Mutating a nanobody against the UPF0235 protein ENN18_04620

The target was the bacterial UPF0235 protein ENN18_04620.

Target sequence: MFLQPSTDGVLLRVYVQPKASREGIAGYHGDALKIRLKAPPVEGEANAACIRFLASLFGLPQTNLSIKTGHKSRLKLIEMEGVSIEEIRKVIVAQPALSS

Starting nanobody, numbered sequentially like the target: QVQLVESGGGLVQAGDSLTLSCAASGRTDGIYYTGWFRQHPGKEREFVASIRAEDGRTYYADSVKGRFTISRDDVKNMVYLQMNSLKPEDTAVYYCAALVETYRGGELQVIQYWGQGTQVTVSS

The predicted pose of the binder on its target:
């Protein structure tokens, strides 16, 4: 499951697709939430873009988000602090690419 | 469905204060949060502050914490950004944004809306 509670917040498993023409949630990749990013497939740039996209979507400071695993992988585990799993779930399940 | 209009920008000197306003109109009953982002010349937009519609919780970027305060007036459908102790580094176009729940053809969707932006310039 791509969304799990953690001690201080929420864990989100994402699969990053770089070099996209538009940024956004684009469905699923296995157990991960698929995210398109404009950034090139360069580790530091893709990671920064991933954090920036998620922080912007949820209206949180970027310092509330961190990559726990997957710094060098498209498949990443992101921790988001200061929010409840219920709040995150409501936003995610209502995304156009996932509404059904 | 939701329109956001920013106001209150301008030219001020370092150390001054300024209040930005964001007026929301249209279908405002489904807002999850309203917030402020800013864009420095040649840079991507960055998060500044947000306020949750449900419980009024606020969040701030580290660079503005202690100097900026976000607040709301639910009667007027206004969100404010009080900016104190302004620095030249705060010079940017400030955008109001809202994450809004909307129905399209009987399906619930969540869409992010943006205002047109207001310029804040802080001279040294």
């Amino acid at each position: 499951m791509f969304l799990q509670p953690s001690t201080d917040g929420v864990l989100l498993r994402v699969y990053v697709q770089p070099k996209a023409s538009r940024e956004g949630i684009a469905g699923y990749h296995g157990d991960a939430l698929k995210i398109r990013l404009k950034a090139p497939p360069v580790e530091g740039e893709a990671n920064a873009a991933c954090i920036r996209f998620l922080a912007s979507l949820f209206g949180l400071p970027q310092t509330n988000l961190s990559i726990k695993t997957g710094h060098k992988s498209r498949l990443k585990l992101i921790e988001m602090e200061g929010v409840s799993i219920e709040e995150i779930r409501k936003v995610i399940v209502a995304q156009p690419a996932l509404s059904s | 469905q939701v329109q956001l209009v920013e106001s209150g920008g301008g030219l001020v000197q370092a150390g001054d204060s300024l209040t930005l306003s964001c007026a929301a109109s249209g279908r405002t009953d489904g807002i999850y949060y309203t917030g402020w982002f800013r864009q420095h010349p040649g840079k991507e937009r960055e998060f500044v502050a947000s306020i949750r519609a449900e419980d009024g919780r606020t969040y701030y970027a580290d660079s503005v914490k202690g100097r900026f305060t976000i607040s709301r007036d639910d009667v007027k459908n206004m969100v404010y950004l009080q900016m104190n102790s302004l620095k030249p580094e705060d010079t940017a176009v400030y955008y109001c944004a809202a994450l809004v729940e909307t129905y399209r053809g009987g399906e619930l969707q969540v869409i992010q809306y943006w205002g047109q932006g207001t310029q804040v310039t802080v001279s040294s």

All structures and outcomes here came from computational prediction, not from experiment.

The first variant changed Y to K at position 32 and L to R at position 108, and predicted affinity fell sharply. The binder's Y32, in CDR1, had rested against target V91, while its L108, in CDR3, only grazed target A94 and S99. The variant could not be placed reliably. Putting a charge beside a hydrophobic valine may have been costly, but neither mutation was tested alone. The starting design remained the reference, the best design so far.

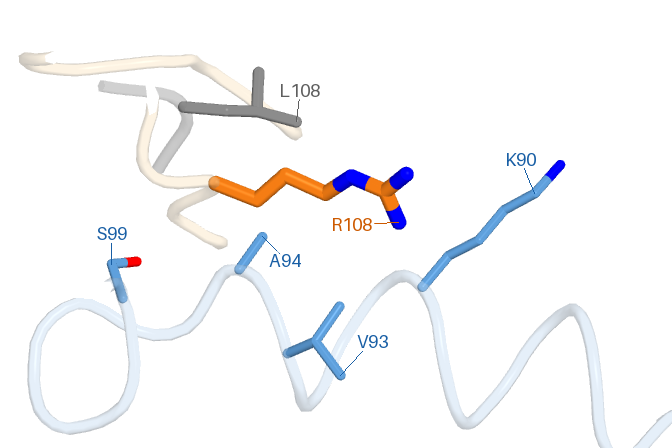
L to R at 108 on the reference pose near target K90, V93, A94 and S99, with the old side chain gray, the new one orange and target residues blue. Dashes in these pictures mark polar contacts in a single prediction; the text goes by what most predictions agree on, which may be fewer bonds.

The next variant changed three CDR2 residues: S to Y at position 50, R to Y at 52 and Y to H at 59. It ranked far below the reference for predicted binding. S50 had hydrogen-bonded to the backbone of target G59, and R52 to that of F58 and G59, besides forming a salt bridge with target E87. Y59 had covered target L60 and P61 and bonded to the G82 backbone. With all three replaced, no dependable pose emerged.

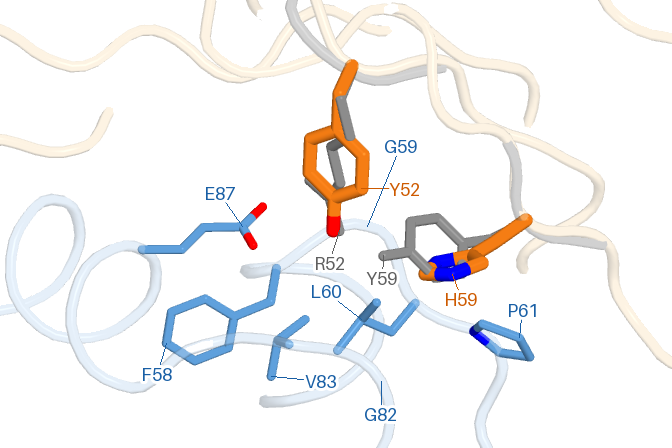
R to Y at 52 and Y to H at 59 on the reference pose, near target F58, G59, L60, P61 and E87.

The mutations Y to W at position 59 and L to Y at 99 made the modelled hold much looser. The binder's Y59 had lain over target L60 and P61, and its L99, in CDR3, against target V91. Both replacements were bulkier and might have crowded these contacts, though the pose was too uncertain to tell.

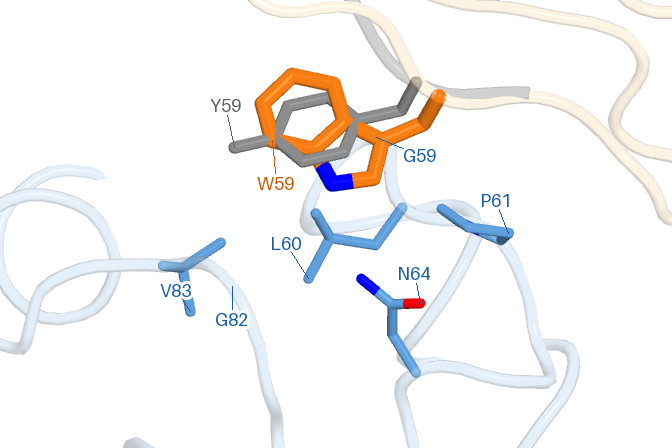
Y to W at 59, near target L60, P61, N64 and G82.

Computationally, the binder carrying E to S at position 101, Y to R at 103 and V to L at 110 bound far more favorably and became the reference. Of these CDR3 residues, E101 and Y103 had made no lasting contact, while V110 had touched target A94 and shared a backbone hydrogen bond with it. In a shifted pose, S101 touched target V91 and bonded to its backbone, R103 met A94, and L110 reached I25 and V91. Elsewhere, the binder's Y32 gained a hydrogen bond to target E87, and its E54 a salt bridge with target K90. Engaging more of CDR3 probably helped, but no single mutation could be credited.

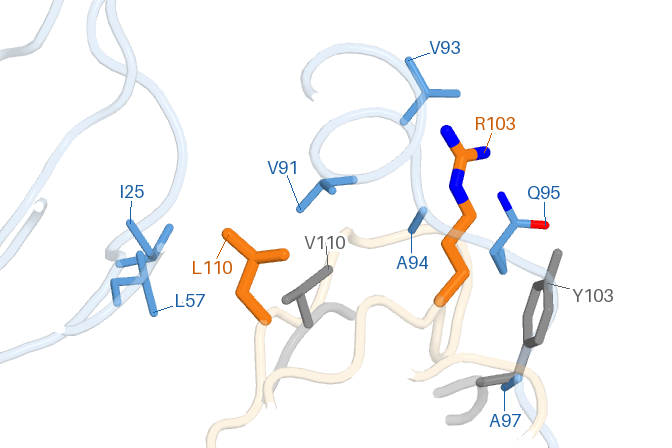
V to L at 110 and Y to R at 103, with the old binder laid onto the new pose, near target I25, V91 and A94.

Changing Y in for Q, that is Q to Y at position 112, brought a large loss of predicted affinity and left the pose unresolved. The binder's Q112, in CDR3, had hydrogen-bonded to the backbone of target S56, in a helix. Tyrosine is also polar, but its rigid ring presumably could not present a donor where the flexible amide had.

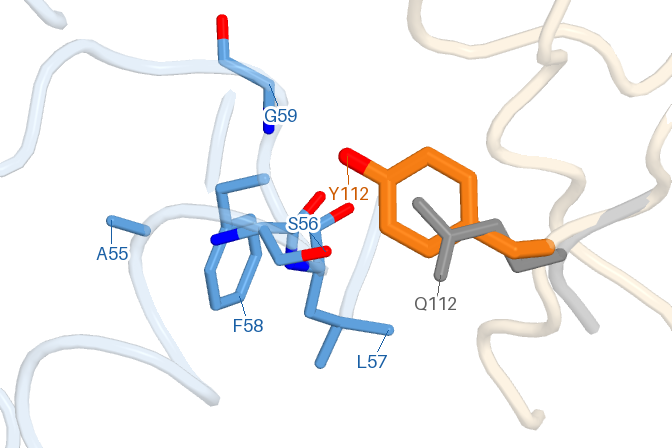
Q to Y at 112 on the reference pose, near target A55, S56 and L57.

With Y to F at position 33, R to G at 103 and R to L at 104, the variant ranked far lower for computed binding and had no trustworthy pose. The binder's Y33, in CDR1, had bonded to the backbone of target S56 and L57 while lying along L57, F58 and G59. Phenylalanine lacks the hydroxyl for such bonds, a plausible cost. However, R103 and its contact with target A94 were also at stake, whereas R104 had no regular partner.

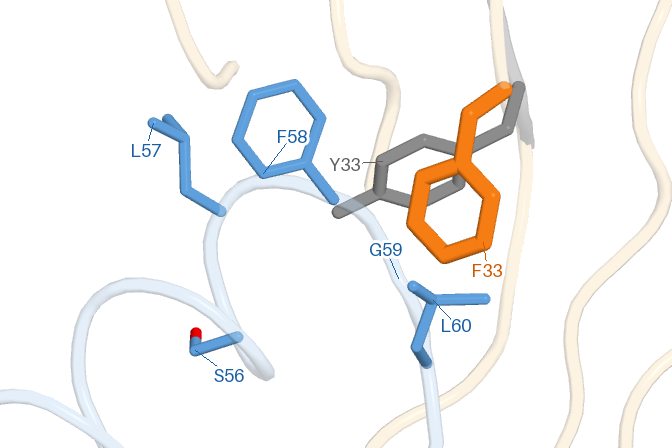
Y to F at 33 on the reference pose, beside target S56 through L60.

The mutation D to S at position 55 tightened the predicted hold, and this variant became the reference. The binder's D55, in CDR2, had sat near target E87, acid against acid. S55 instead hydrogen-bonded to E87 through both backbone and side chain. Trading repulsion for hydrogen bonds likely outweighed the loss of the Y32 hydrogen bond and R52 salt bridge to that glutamate. The binder's Y32 also reached target I88, and its L99 met target F58.

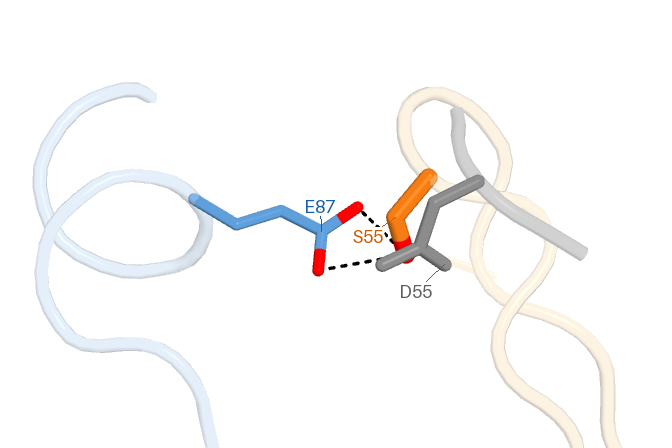
D to S at 55, beside target E87.

In the model, the binder carrying G to S at position 30, G to D at 56 and R to D at 57 bound far less favorably. Binder positions 30 and 56 had no persistent contact before or after. R57, in CDR2, had touched target G82 and bonded to its backbone, whereas D57 put a negative charge near target E87. The backbone bond from the binder's S55 to E87 also vanished. Renewed repulsion was a likely contributor.

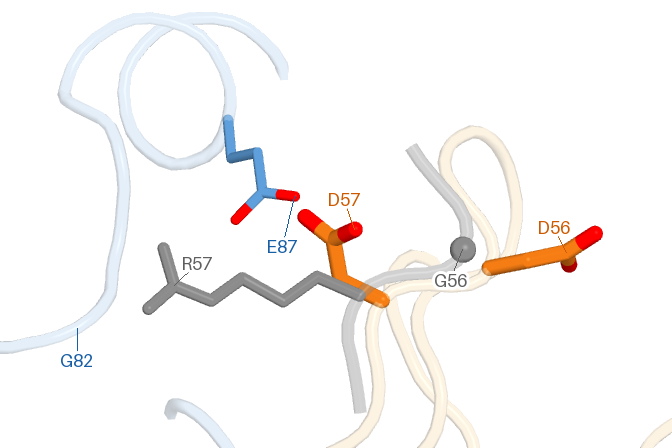
R to D at 57 and G to D at 56, near target G82 and E87.

Combining Y to T at position 32, Y to M at 33 and Y to N at 59 lowered predicted affinity. T32 kept target V91 but lost E87 and I88. M33 touched only target G59, without the tyrosine's three backbone bonds. N59 still bonded to target G82 and touched L60, but lost P61. The binder's R57 traded its G82 bond for a salt bridge with target E87, which apparently did not make up for the surface the rings had covered.

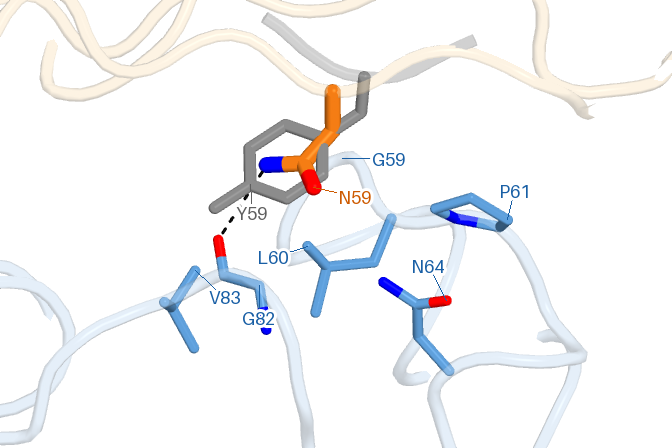
Y to N at 59, near target L60, P61 and G82.

The variant with R to E at position 52, S to L at 55 and S to G at 101 ranked far below the reference in predicted binding and could not be positioned with confidence. The replaced side chains had served in bonds to target F58 and G59, E87, and V91, respectively, or sat at those bonded sites. None of the new side chains would normally donate a hydrogen bond, and E52 would have added an acid near E87, so several causes were possible.

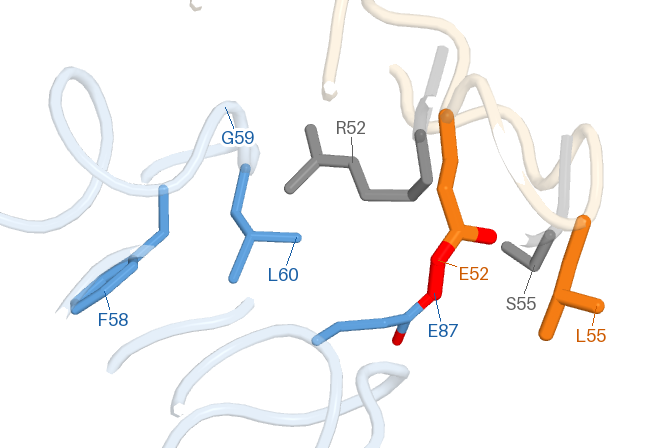
R to E at 52 and S to L at 55, near target F58, G59, L60 and E87.

Changing R to S at position 57, R to Y at 103 and L to F at 110 loosened the modelled hold. S57 lost the arginine's bond to target G82, and Y103 lacked even the faint contacts R103 had made. The pose shifted: where L110 had touched target I25 and F58, F110 lay against K90, V91 and A94, with backbone bonds to A94 and Q95. Meanwhile the binder's Y32 left target I88 and V91, so the new contacts may have come at the expense of more useful ones.

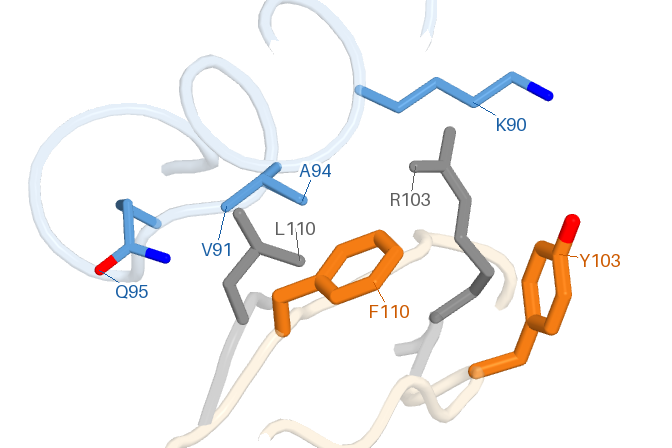
L to F at 110 and R to Y at 103, with the old binder laid onto the new pose, near target K90, V91, A94 and Q95.

The binder carrying Y to L at position 33, L to M at 110 and Q to E at 112 was computed to bind much less favorably, with no settled pose. Its Y33 and Q112 had both bonded to the backbone around target S56, and neither leucine nor charged glutamate can donate to a carbonyl. That seemed a likelier cause than the conservative replacement of L110, which had touched target I25 and F58.

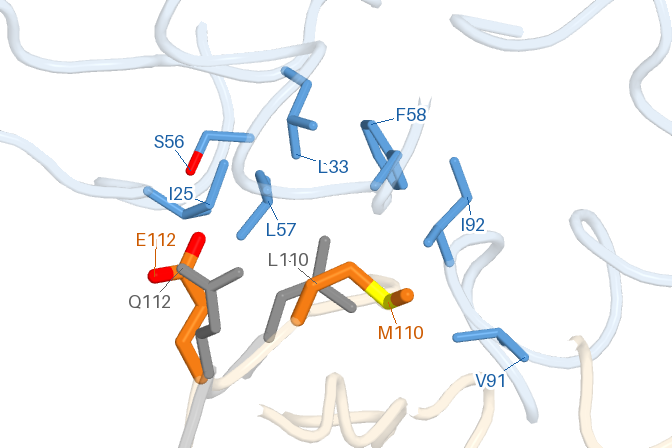
L to M at 110 and Q to E at 112 on the reference pose, near target I25, S56, L57 and F58.

Mutating Y to H at position 32, Y to V at 33 and S to G at 50 produced a steep drop in predicted affinity. The binder's Y32 had covered target E87, I88 and V91, while Y33 and S50 had both bonded to target G59. All three replacements were smaller and perhaps left gaps, but no credible pose was available to check.

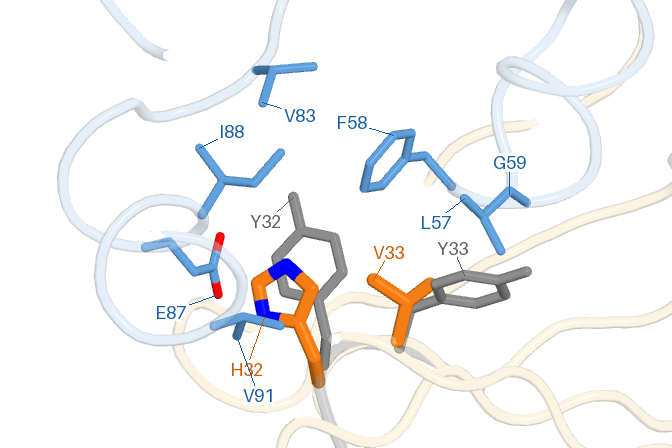
Y to V at 33 and Y to H at 32 on the reference pose, near target F58, G59, E87, I88 and V91.

With T to M at position 34 and E to S at 54, the variant ranked higher for predicted binding and became the reference. Binder position 34, in CDR1, made no stable contact either way. E54, in CDR2, had paired with target K90 but also sat near target E87. S54 gave up the salt bridge, nestled against E87 and bonded to it through its own backbone. The binder's Y32 and S101 also reached target I92, and its T102 met target L98. Relief of repulsion fitted the result at position 55, although M34 might have contributed indirectly.

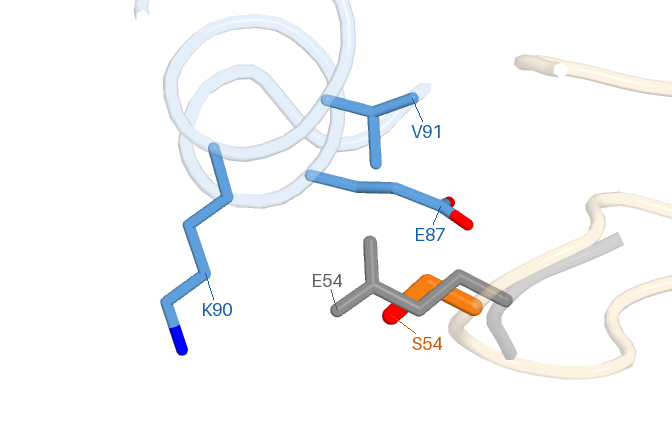
E to S at 54, near target E87, K90 and V91.

The mutation S to A at position 50 made the predicted hold much looser, and the pose became unreliable. The binder's S50 had touched target G59 and bonded to its backbone. Because alanine differs only by the missing hydroxyl, this pointed to the hydrogen bond, consistent with the poor showing of the variants carrying tyrosine or glycine here.

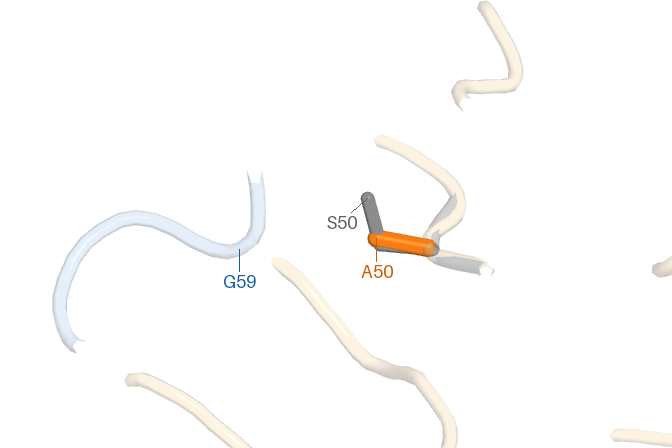
S to A at 50 on the reference pose, beside target G59.

Computationally, the binder carrying Y to F at position 33 and R to Y at 52 bound far less favorably. F33 still lay along target L57, F58 and G59 but made none of the tyrosine's backbone bonds. Y52 kept the bond to target F58 and the contact with E87, but not the bond to G59. The binder's S54 also left E87, while its R57 gained a salt bridge there. Packing alone appeared unable to replace the backbone bonds.

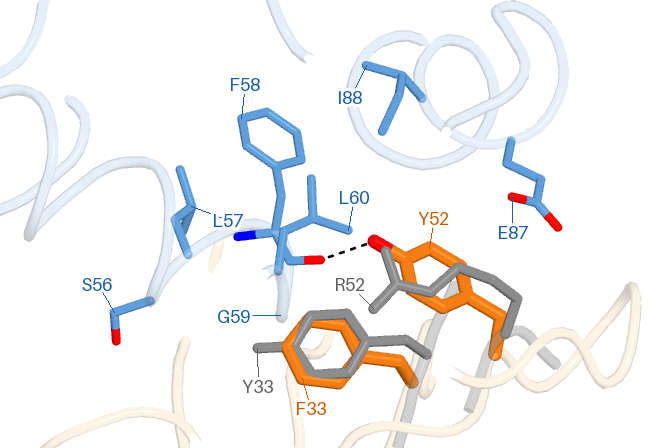
Y to F at 33 and R to Y at 52, near target S56 through L60, E87 and I88.

The best design overall was the one that introduced M34 and S54, also carrying S55, S101, R103 and L110. It was predicted to bind far better than the start, with a confidently modelled interface.

Final sequence: QVQLVESGGGLVQAGDSLTLSCAASGRTDGIYYMGWFRQHPGKEREFVASIRASSGRTYYADSVKGRFTISRDDVKNMVYLQMNSLKPEDTAVYYCAALVSTRRGGELQLIQYWGQGTQVTVSS

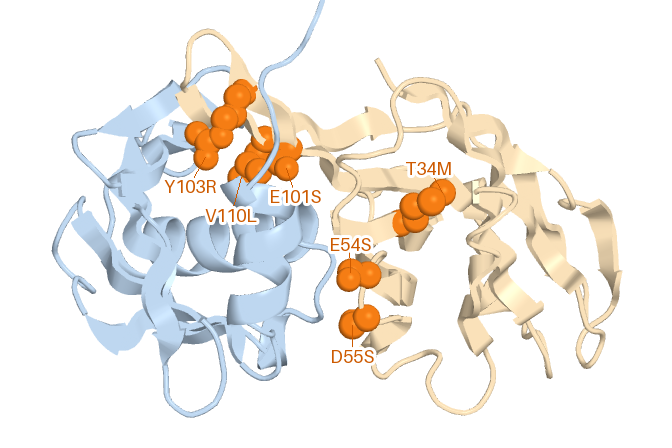
The final complex, with the target pale blue, the binder pale orange and side chains that differ from the start as orange spheres.

The predictions favored a binder that offered hydrogen bonds to the target backbone from S56 to G59, where a helix gives way to a loop. Binder Y33, S50, R52 and Q112 supplied them, with single mutations supporting S50 and Q112 most directly. They also favored broad rings at binder 32, over target I88, V91 and I92, and at binder 59, over target L60 and P61, with R57 reaching target G82. Beside target E87, small neutral serines suited binder 54 and 55. In CDR3, the best model used S101 and R103 to bond to the target backbone between V91 and L98, and leucines at 108 and 110 to cover target F2 and I92. On these predictions, the things to avoid were acids near target E87, removal of the backbone-binding donors, and smaller replacements for the interface tyrosines, though much of that evidence came from combined mutations.